The target is an anti-sigma factor antagonist from unclassified Acidobacteriota, possibly a single domain of the full protein.

Target sequence: MSLDIKSREERGVTVVVPRGRLTLDYGSRLHDEVKRVVEGGARRVLIDLSAVDYVDSHGLGQMVACQTTLRRHEGQLRFAGLNEKVHRLMEMTSIPRILQFDSDLPTGLSKLAGTA

The starting design is a 78-residue helical minibinder: DILYYAEELSKEPNLSEKEIKEALGIALNYKVGLIDPEQYGGEEYKKFSEEEKKEIKRVADEVFDRAADKLIKLLDNQ

Predicted starting complex, target first:
């Protein structure tokens, strides 16, 4: 039970890759990484959730916090790579009203890379 | 209780970003707890009657919708 977060650059997009569980036990580590890359100049951020196998309400709150950080800096944030359980949780909680999800990483990456 | 606190908070006309996120967080906690009580809910969630669960869902959905609308408006205004 761990959370590891790595970031990379691809076509002008900062791809943030959490691995493991987005839960209360790991505090604000996802949001902290997003703040770090935004402080470094990132304005187009994609969070790849494909290695995330569990999200609780605290993890959802972190995702919302990431959105507010990007919007405050006039950036863009998208999410991709949901497994079936996490996808259903997102839809049942109505979180897509606030957050932008794509069906897969290439789609999200293309939408962010295609903007000026 | 904490959900009714969030309900009253979500109705306030002039919420800070922090207060909006607080209401969202409380609403999300209840919504997630009703979806999967074994993972997210305590023994109290397992003991709620179907009528109580229906009322909790109604209030949590309303709180989420109000707070989400306020957050979207706040973010659109920069």
């Amino acid at each position: 039970m761990s959370l590891d977060i790595k970031s990379r650059e691809e076509r002008g997009v900062t791809v943030v890759v959490p691995r493991g569980r987005l839960t209360l036990d790991y505090g604000s580590r996802l949001h902290d990484e997003v703040k770090r890359v935004v402080e470094g100049g990132a304005r187009r951020v994609l969070i790849d959730l494909s290695a995330v196998d569990y999200v609780d309400s605290h993890g959802l709150g972190q995702m919302v916090a990431c959105q507010t950080t990007l919007r405050r800096h006039e950036g863009q944030l998208r999410f991709a790579g949901l497994n079936e359980k996490v996808h259903r949780l997102m839809e049942m909680t109505s979180i897509p009203r606030i957050l932008q999800f794509d069906s897969d990483l290439p789609t999200g990456l293309s939408k962010l890379a295609g903007t000026a | 209780d904490i959900l009714y606190y969030a309900e009253e908070l979500s109705k306030e006309p002039n919420l800070s970003e922090k207060e909006i996120k607080e209401a969202l967080g409380i609403a999300l906690n209840y919504k997630v707890g009703l979806i999967d009580p074994e993972q997210y809910g305590g023994e109290e969630y397992k003991k709620f009657s179907e009528e109580e669960k229906k009322e909790i869902k109604r209030v949590a959905d309303e709180v989420f919708d109000r707070a989400a609308d306020k957050l979207i408006k706040l973010l659109d205004n920069q």

The site is a largely helical surface where the target's Leu60, Leu89, Met92, Ile95 and Ile98 lie among polar residues, including Arg71 and Arg97, beside a loop running from Tyr54 to Asp56. The binder meets it with helices 2, 3 and 5. All structures here are models, and every binding outcome is a prediction drawn from them rather than a measurement. Mutations always refer to the binder.

L75W, in helix 5, is predicted to bind much more tightly than the starting design. Leu75 lies against the target's Thr68 and Arg71, with a backbone hydrogen bond to the latter. Tryptophan keeps these contacts and reaches Gln67 and Ile98, probably because its broad ring covers more surface. Nearby packing rearranges, with binder Ile72 taking over contact with Ile98. This becomes the best design so far.

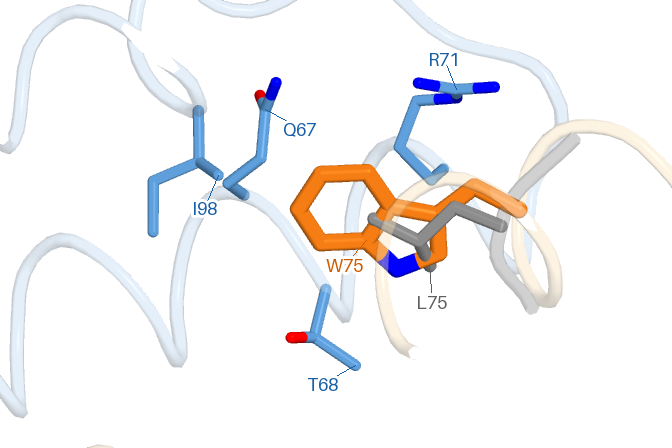
L75W beside target Gln67, Thr68, Arg71 and Ile98, with the old side chain gray, the new one orange and target residues blue. Here and below, any dashes link polar atoms that lie close in one sampled model; the description keeps to bonds found in a majority of the models.

D65W, also in helix 5, underperforms the best design so far by a wide margin in silico. Asp65 forms a salt bridge with the target's Arg97, which a neutral ring cannot replace. The variant has no reliably modeled binding position, so its contacts are unknown.

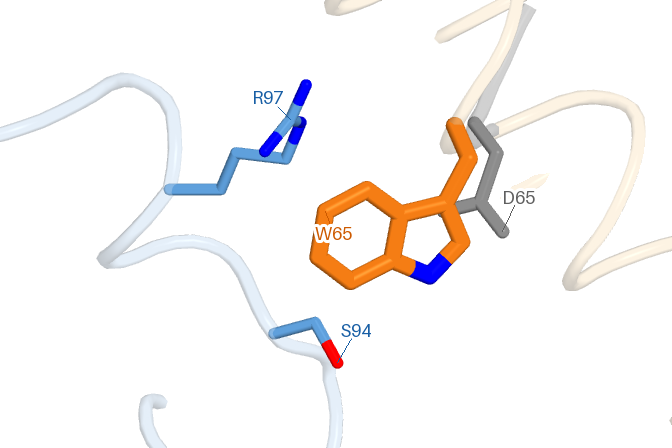
D65W with target Ser94 and Arg97.

W75E is expected to hurt badly. Glutamate forms a salt bridge with target Arg71 but gives up Gln67, Thr68 and Ile98, while binder Asp76 loses its own bridge to that arginine. Moving the charge pair apparently does not repay the lost packing, and Trp75 stays.

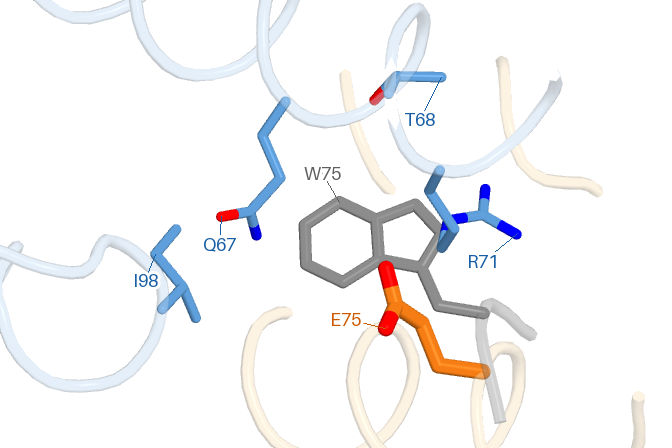
W75E with target Gln67, Thr68, Arg71 and Ile98.

With V32L, in helix 2, the binder is predicted to bind more tightly. Valine contacts the target's Ser57 and Leu89, and the longer leucine adds Asp56 and Thr93, plausibly filling spare room. Binder Lys31 gains a hydrogen bond to the Thr93 backbone, and Trp75 gains one to Thr68. Leu32 is carried forward alongside Trp75.

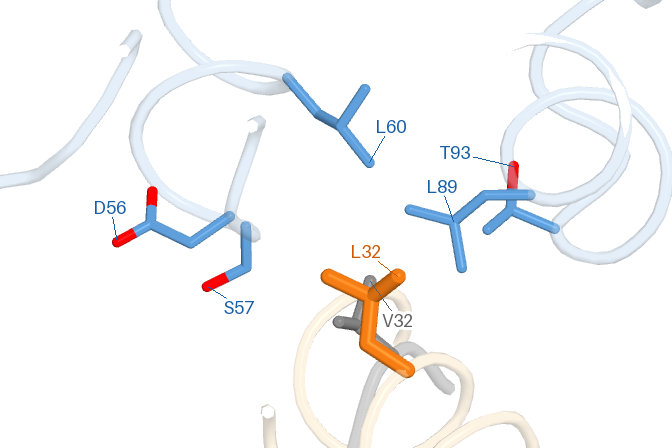
V32L with target Asp56, Ser57, Leu60, Leu89 and Thr93.

L71F underperforms in silico and is dropped. In helix 5, Leu71 only grazes the target's Val64, Thr68 and Ile98. Phenylalanine meets a different patch, Arg88, Leu89 and Met92, while binder Leu24, Leu32 and Trp75 each lose a partner. The ring seems to be accommodated by reseating the binder at the expense of existing packing.

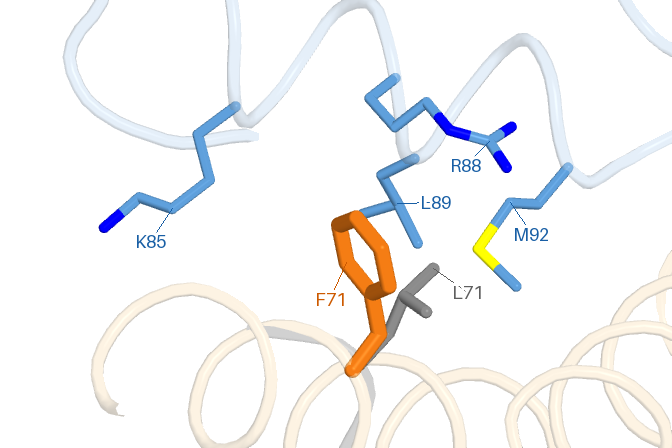
L71F with target Lys85, Arg88, Leu89 and Met92, the old binder laid onto the new pose.

W75L/D76E is predicted to bind far more weakly, and no dependable complex emerges. It removes the tryptophan ring and lengthens the acid that pairs with target Arg71. The earlier comparison of leucine and tryptophan makes position 75 a likely cause, though the effect of Glu76 cannot be separated.

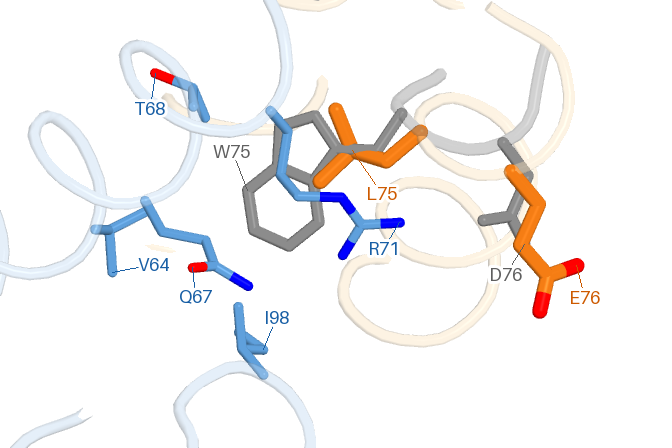
W75L/D76E with target Val64, Gln67, Thr68, Arg71 and Ile98.

Y40H, in helix 3, is expected to hurt considerably. Tyr40 rests against the target's Tyr54, Asp56 and Leu89 and hydrogen-bonds to the Val55 backbone. Histidine makes only glancing contact there, and several helix 2 contacts vanish too. It is probably too short to anchor the binder at this loop.

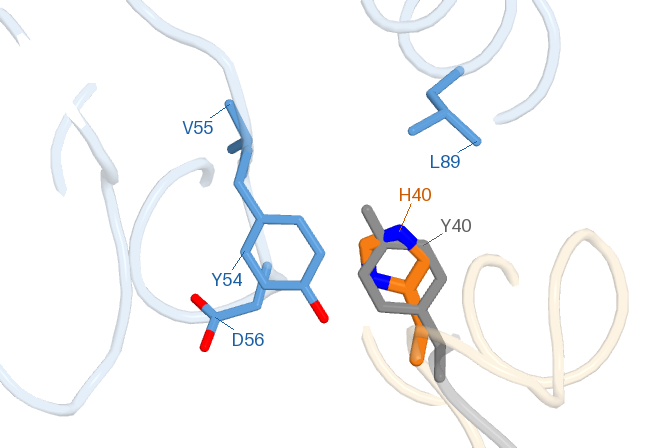
Y40H with target Tyr54, Val55, Asp56 and Leu89.

For D65G, the prediction is much weaker binding, with no trustworthy placement on the target. Glycine removes the salt bridge to target Arg97 and may also loosen helix 5. Since both a large and a tiny replacement fare poorly, loss of the aspartate is a simpler explanation than crowding.

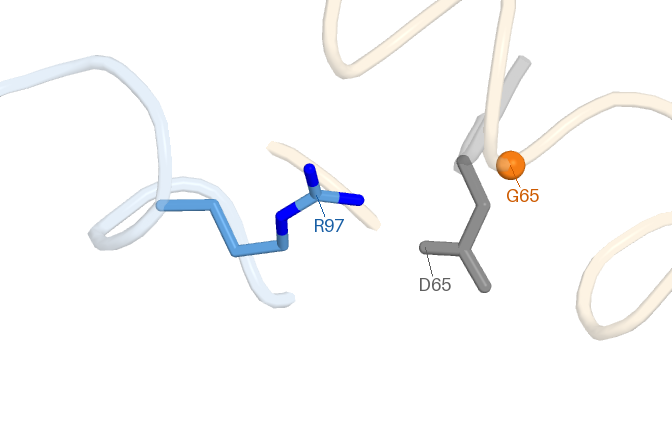
D65G with target Arg97, the variant laid onto the earlier design's pose.

F64E/Q78P strongly underperforms in silico and leaves the binding geometry unresolved. Phe64, in helix 5, covers the target's Ser94 and Ile95, while the terminal Gln78 only brushes Arg72. Putting a charge beside Ile95 looks like the greater liability, but the proline could contribute.

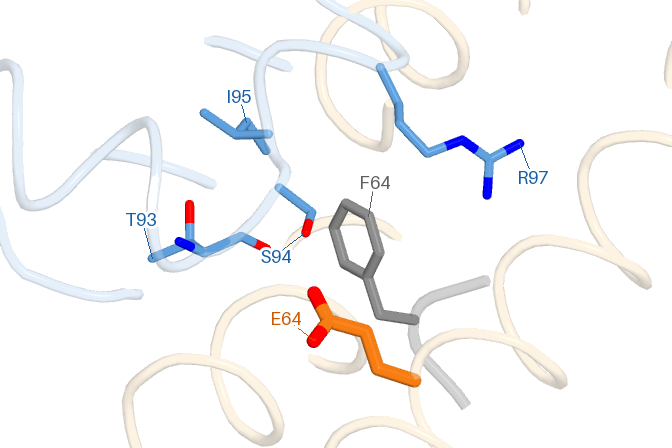
F64E with target Thr93, Ser94, Ile95 and Arg97, the variant laid onto the earlier design's pose.

Much weaker binding is predicted for D65V/D76S, whose modeled position is too uncertain to interpret. The mutations remove the acids facing target Arg97 and Arg71, respectively. That fits a need for negative charge along helix 5, without showing what each loss costs.

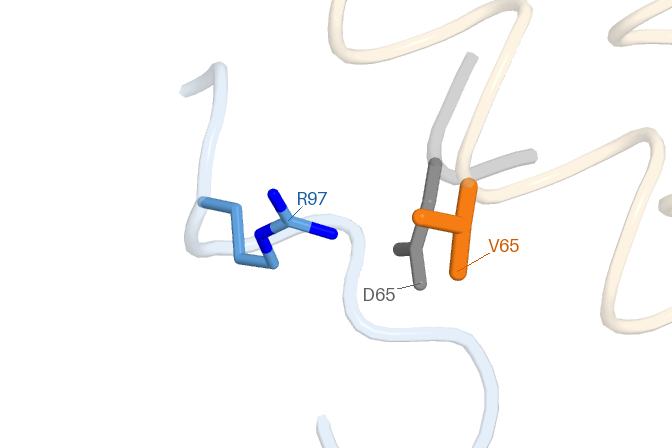
D65V with target Arg97.

E17Y, in helix 2, is expected to hurt substantially. Glu17 touches the target's Thr68 and forms a salt bridge with Arg72. Tyrosine keeps the Thr68 contact but loses the bridge, and binder Lys31 loses its hydrogen bond to Thr93. Charge seems more useful here than aromatic surface.

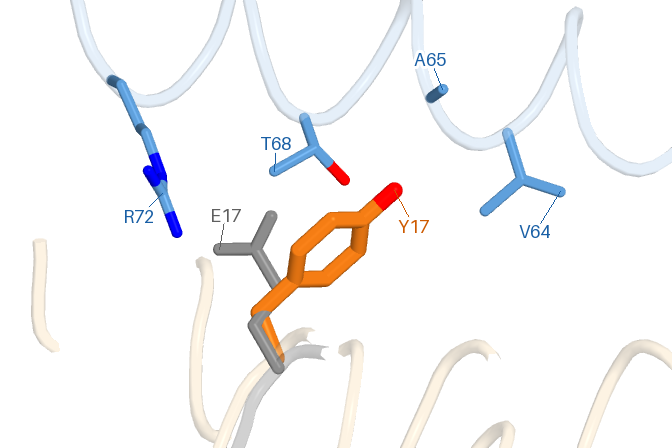
E17Y with target Val64, Ala65, Thr68 and Arg72.

D65G/L71M is predicted to bind far more weakly, with no credible docked arrangement. D65G alone, which removes the bridge to target Arg97, already behaves this way. A flexible methionine in place of the lightly engaged Leu71 does not rescue it, and its own effect remains unknown.

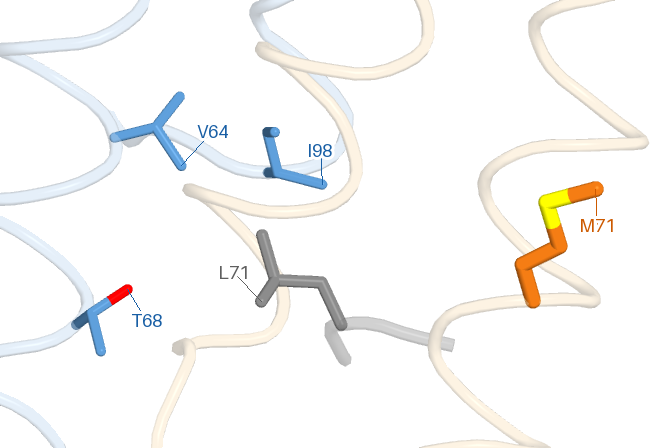
L71M with target Val64, Thr68 and Ile98, the variant laid onto the earlier design's pose.

In silico, D65E/W75Y underperforms heavily and cannot be placed with confidence. Both mutations are conservative: glutamate keeps the charge facing target Arg97 but is longer, and tyrosine offers a smaller ring to the Thr68 patch. Exact geometry may matter at either position or both.

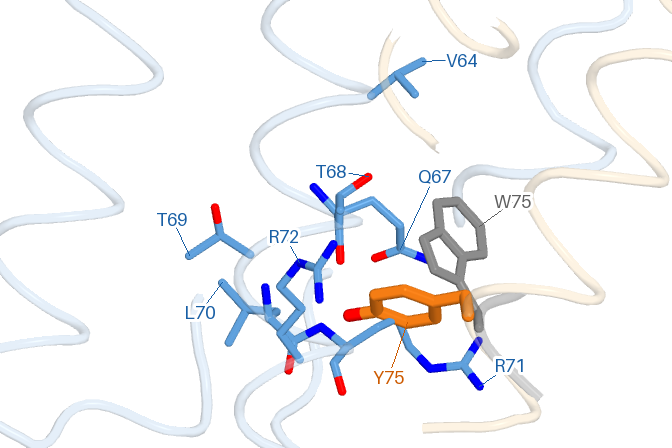
W75Y with target Val64, Gln67, Thr68, Arg71 and Arg72, the variant laid onto the earlier design's pose.

Y40M is expected to hurt a great deal. The contacts with the target's Tyr54 loop disappear, the binder shifts, and methionine merely skims the target's Leu24. Like histidine, it lacks tyrosine's long, hydroxyl-tipped ring, suggesting that both the packing and the bond to the Val55 backbone help position the binder.

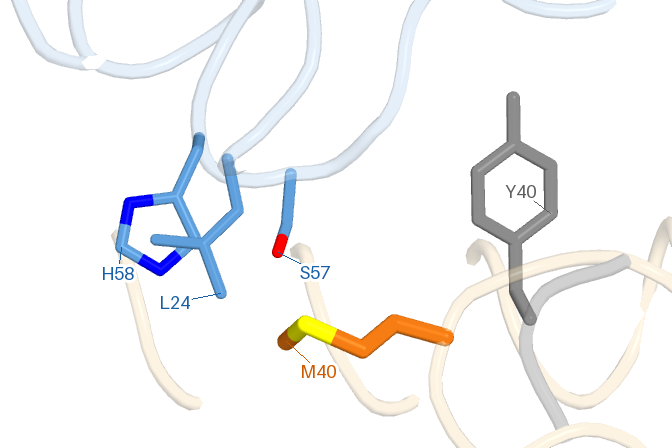
Y40M with target Leu24, Ser57 and His58, the old binder laid onto the new pose.

Y5E/K21H outperforms the best design so far in silico. Position 5, in helix 1, has no consistent target contact before or after. In helix 2, Lys21 hardly reaches the target's Val64, Ala65 and Thr68, whereas histidine sits against the first two and hydrogen-bonds to the third. Binder Leu32 also gains Leu60, and Gln78 bonds to the Arg72 backbone. The compact polar ring is the likelier contributor, but neither mutation is tested alone, and both are kept.

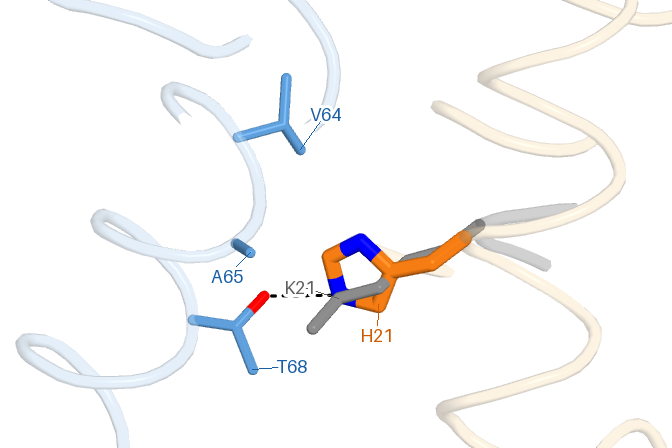
K21H with target Val64, Ala65 and Thr68.

L28I, in helix 2, leaves predicted binding essentially unchanged. Isoleucine retains the target's Leu60 and trades Thr93 for Ser57 and Ile95, while binder Lys31 loses its Thr93 hydrogen bond and Leu32 loses Leu89. Gains and losses appear to balance, and Leu28 stays.

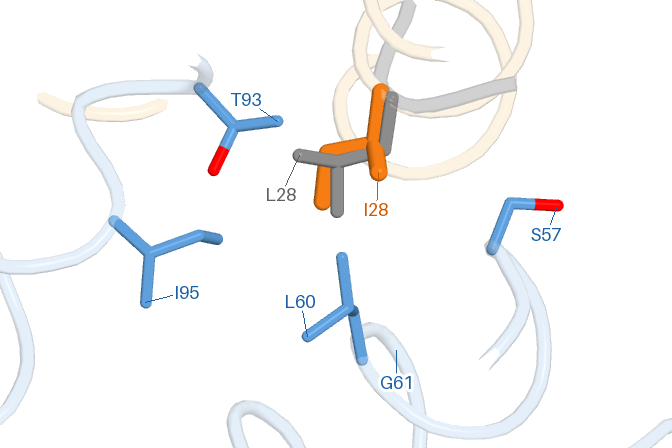
L28I with target Ser57, Leu60, Gly61, Thr93 and Ile95.

E17D/W75F is predicted to bind much more weakly. Aspartate preserves the salt bridge to target Arg72 but no longer touches Thr68. Phenylalanine keeps Gln67, Thr68 and Arg71, yet loses Val64, Ile98 and the Thr68 hydrogen bond, having no ring nitrogen to donate one. Other helix 5 residues pick up Ile98, but binder Asp76 loses its bridge to Arg71. Either smaller side chain could share in the decline.

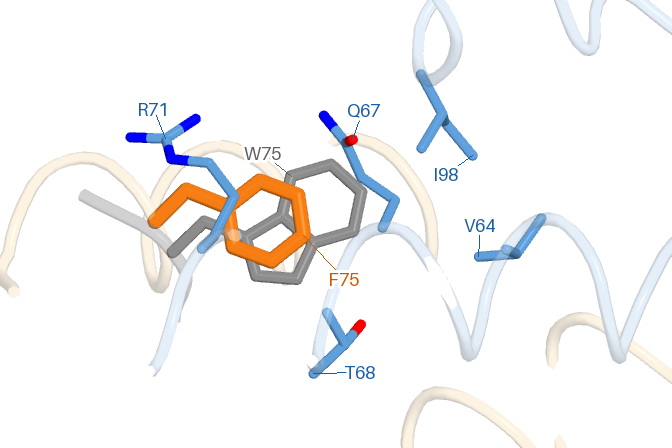
W75F with target Val64, Gln67, Thr68, Arg71 and Ile98.

The best design overall carries Y5E/K21H/V32L/L75W. It has a confidently modeled interface and is predicted to bind far more tightly than the start.

Final sequence: DILYEAEELSKEPNLSEKEIHEALGIALNYKLGLIDPEQYGGEEYKKFSEEEKKEIKRVADEVFDRAADKLIKLWDNQ

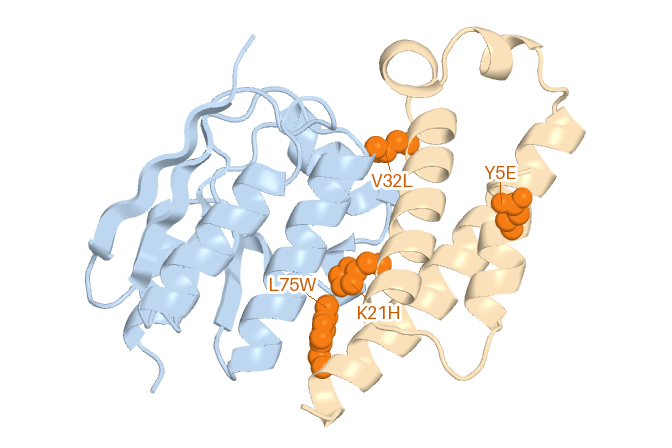
The final complex, with the target pale blue, the binder pale orange and side chains that differ from the start as orange spheres.

The predictions favor a binder with well-fitted hydrophobic and aromatic contacts, bordered by acids. Position 75 suits tryptophan, which spans the target's Val64, Gln67, Thr68, Arg71 and Ile98 and can donate a hydrogen bond. Position 40 suits tyrosine against the Tyr54 loop. Between them, leucine at 32 and leucine or isoleucine at 28 cover the region around target Leu60. Histidine at 21 and phenylalanine at 64 fit the models too, though their evidence comes from paired mutations.

At the edges, the predictions favor Asp65 facing target Arg97 and Glu17 facing Arg72, with less direct support for Asp76 facing Arg71. They argue against removing these charges, shrinking the rings at 40 and 75, or placing phenylalanine at 71.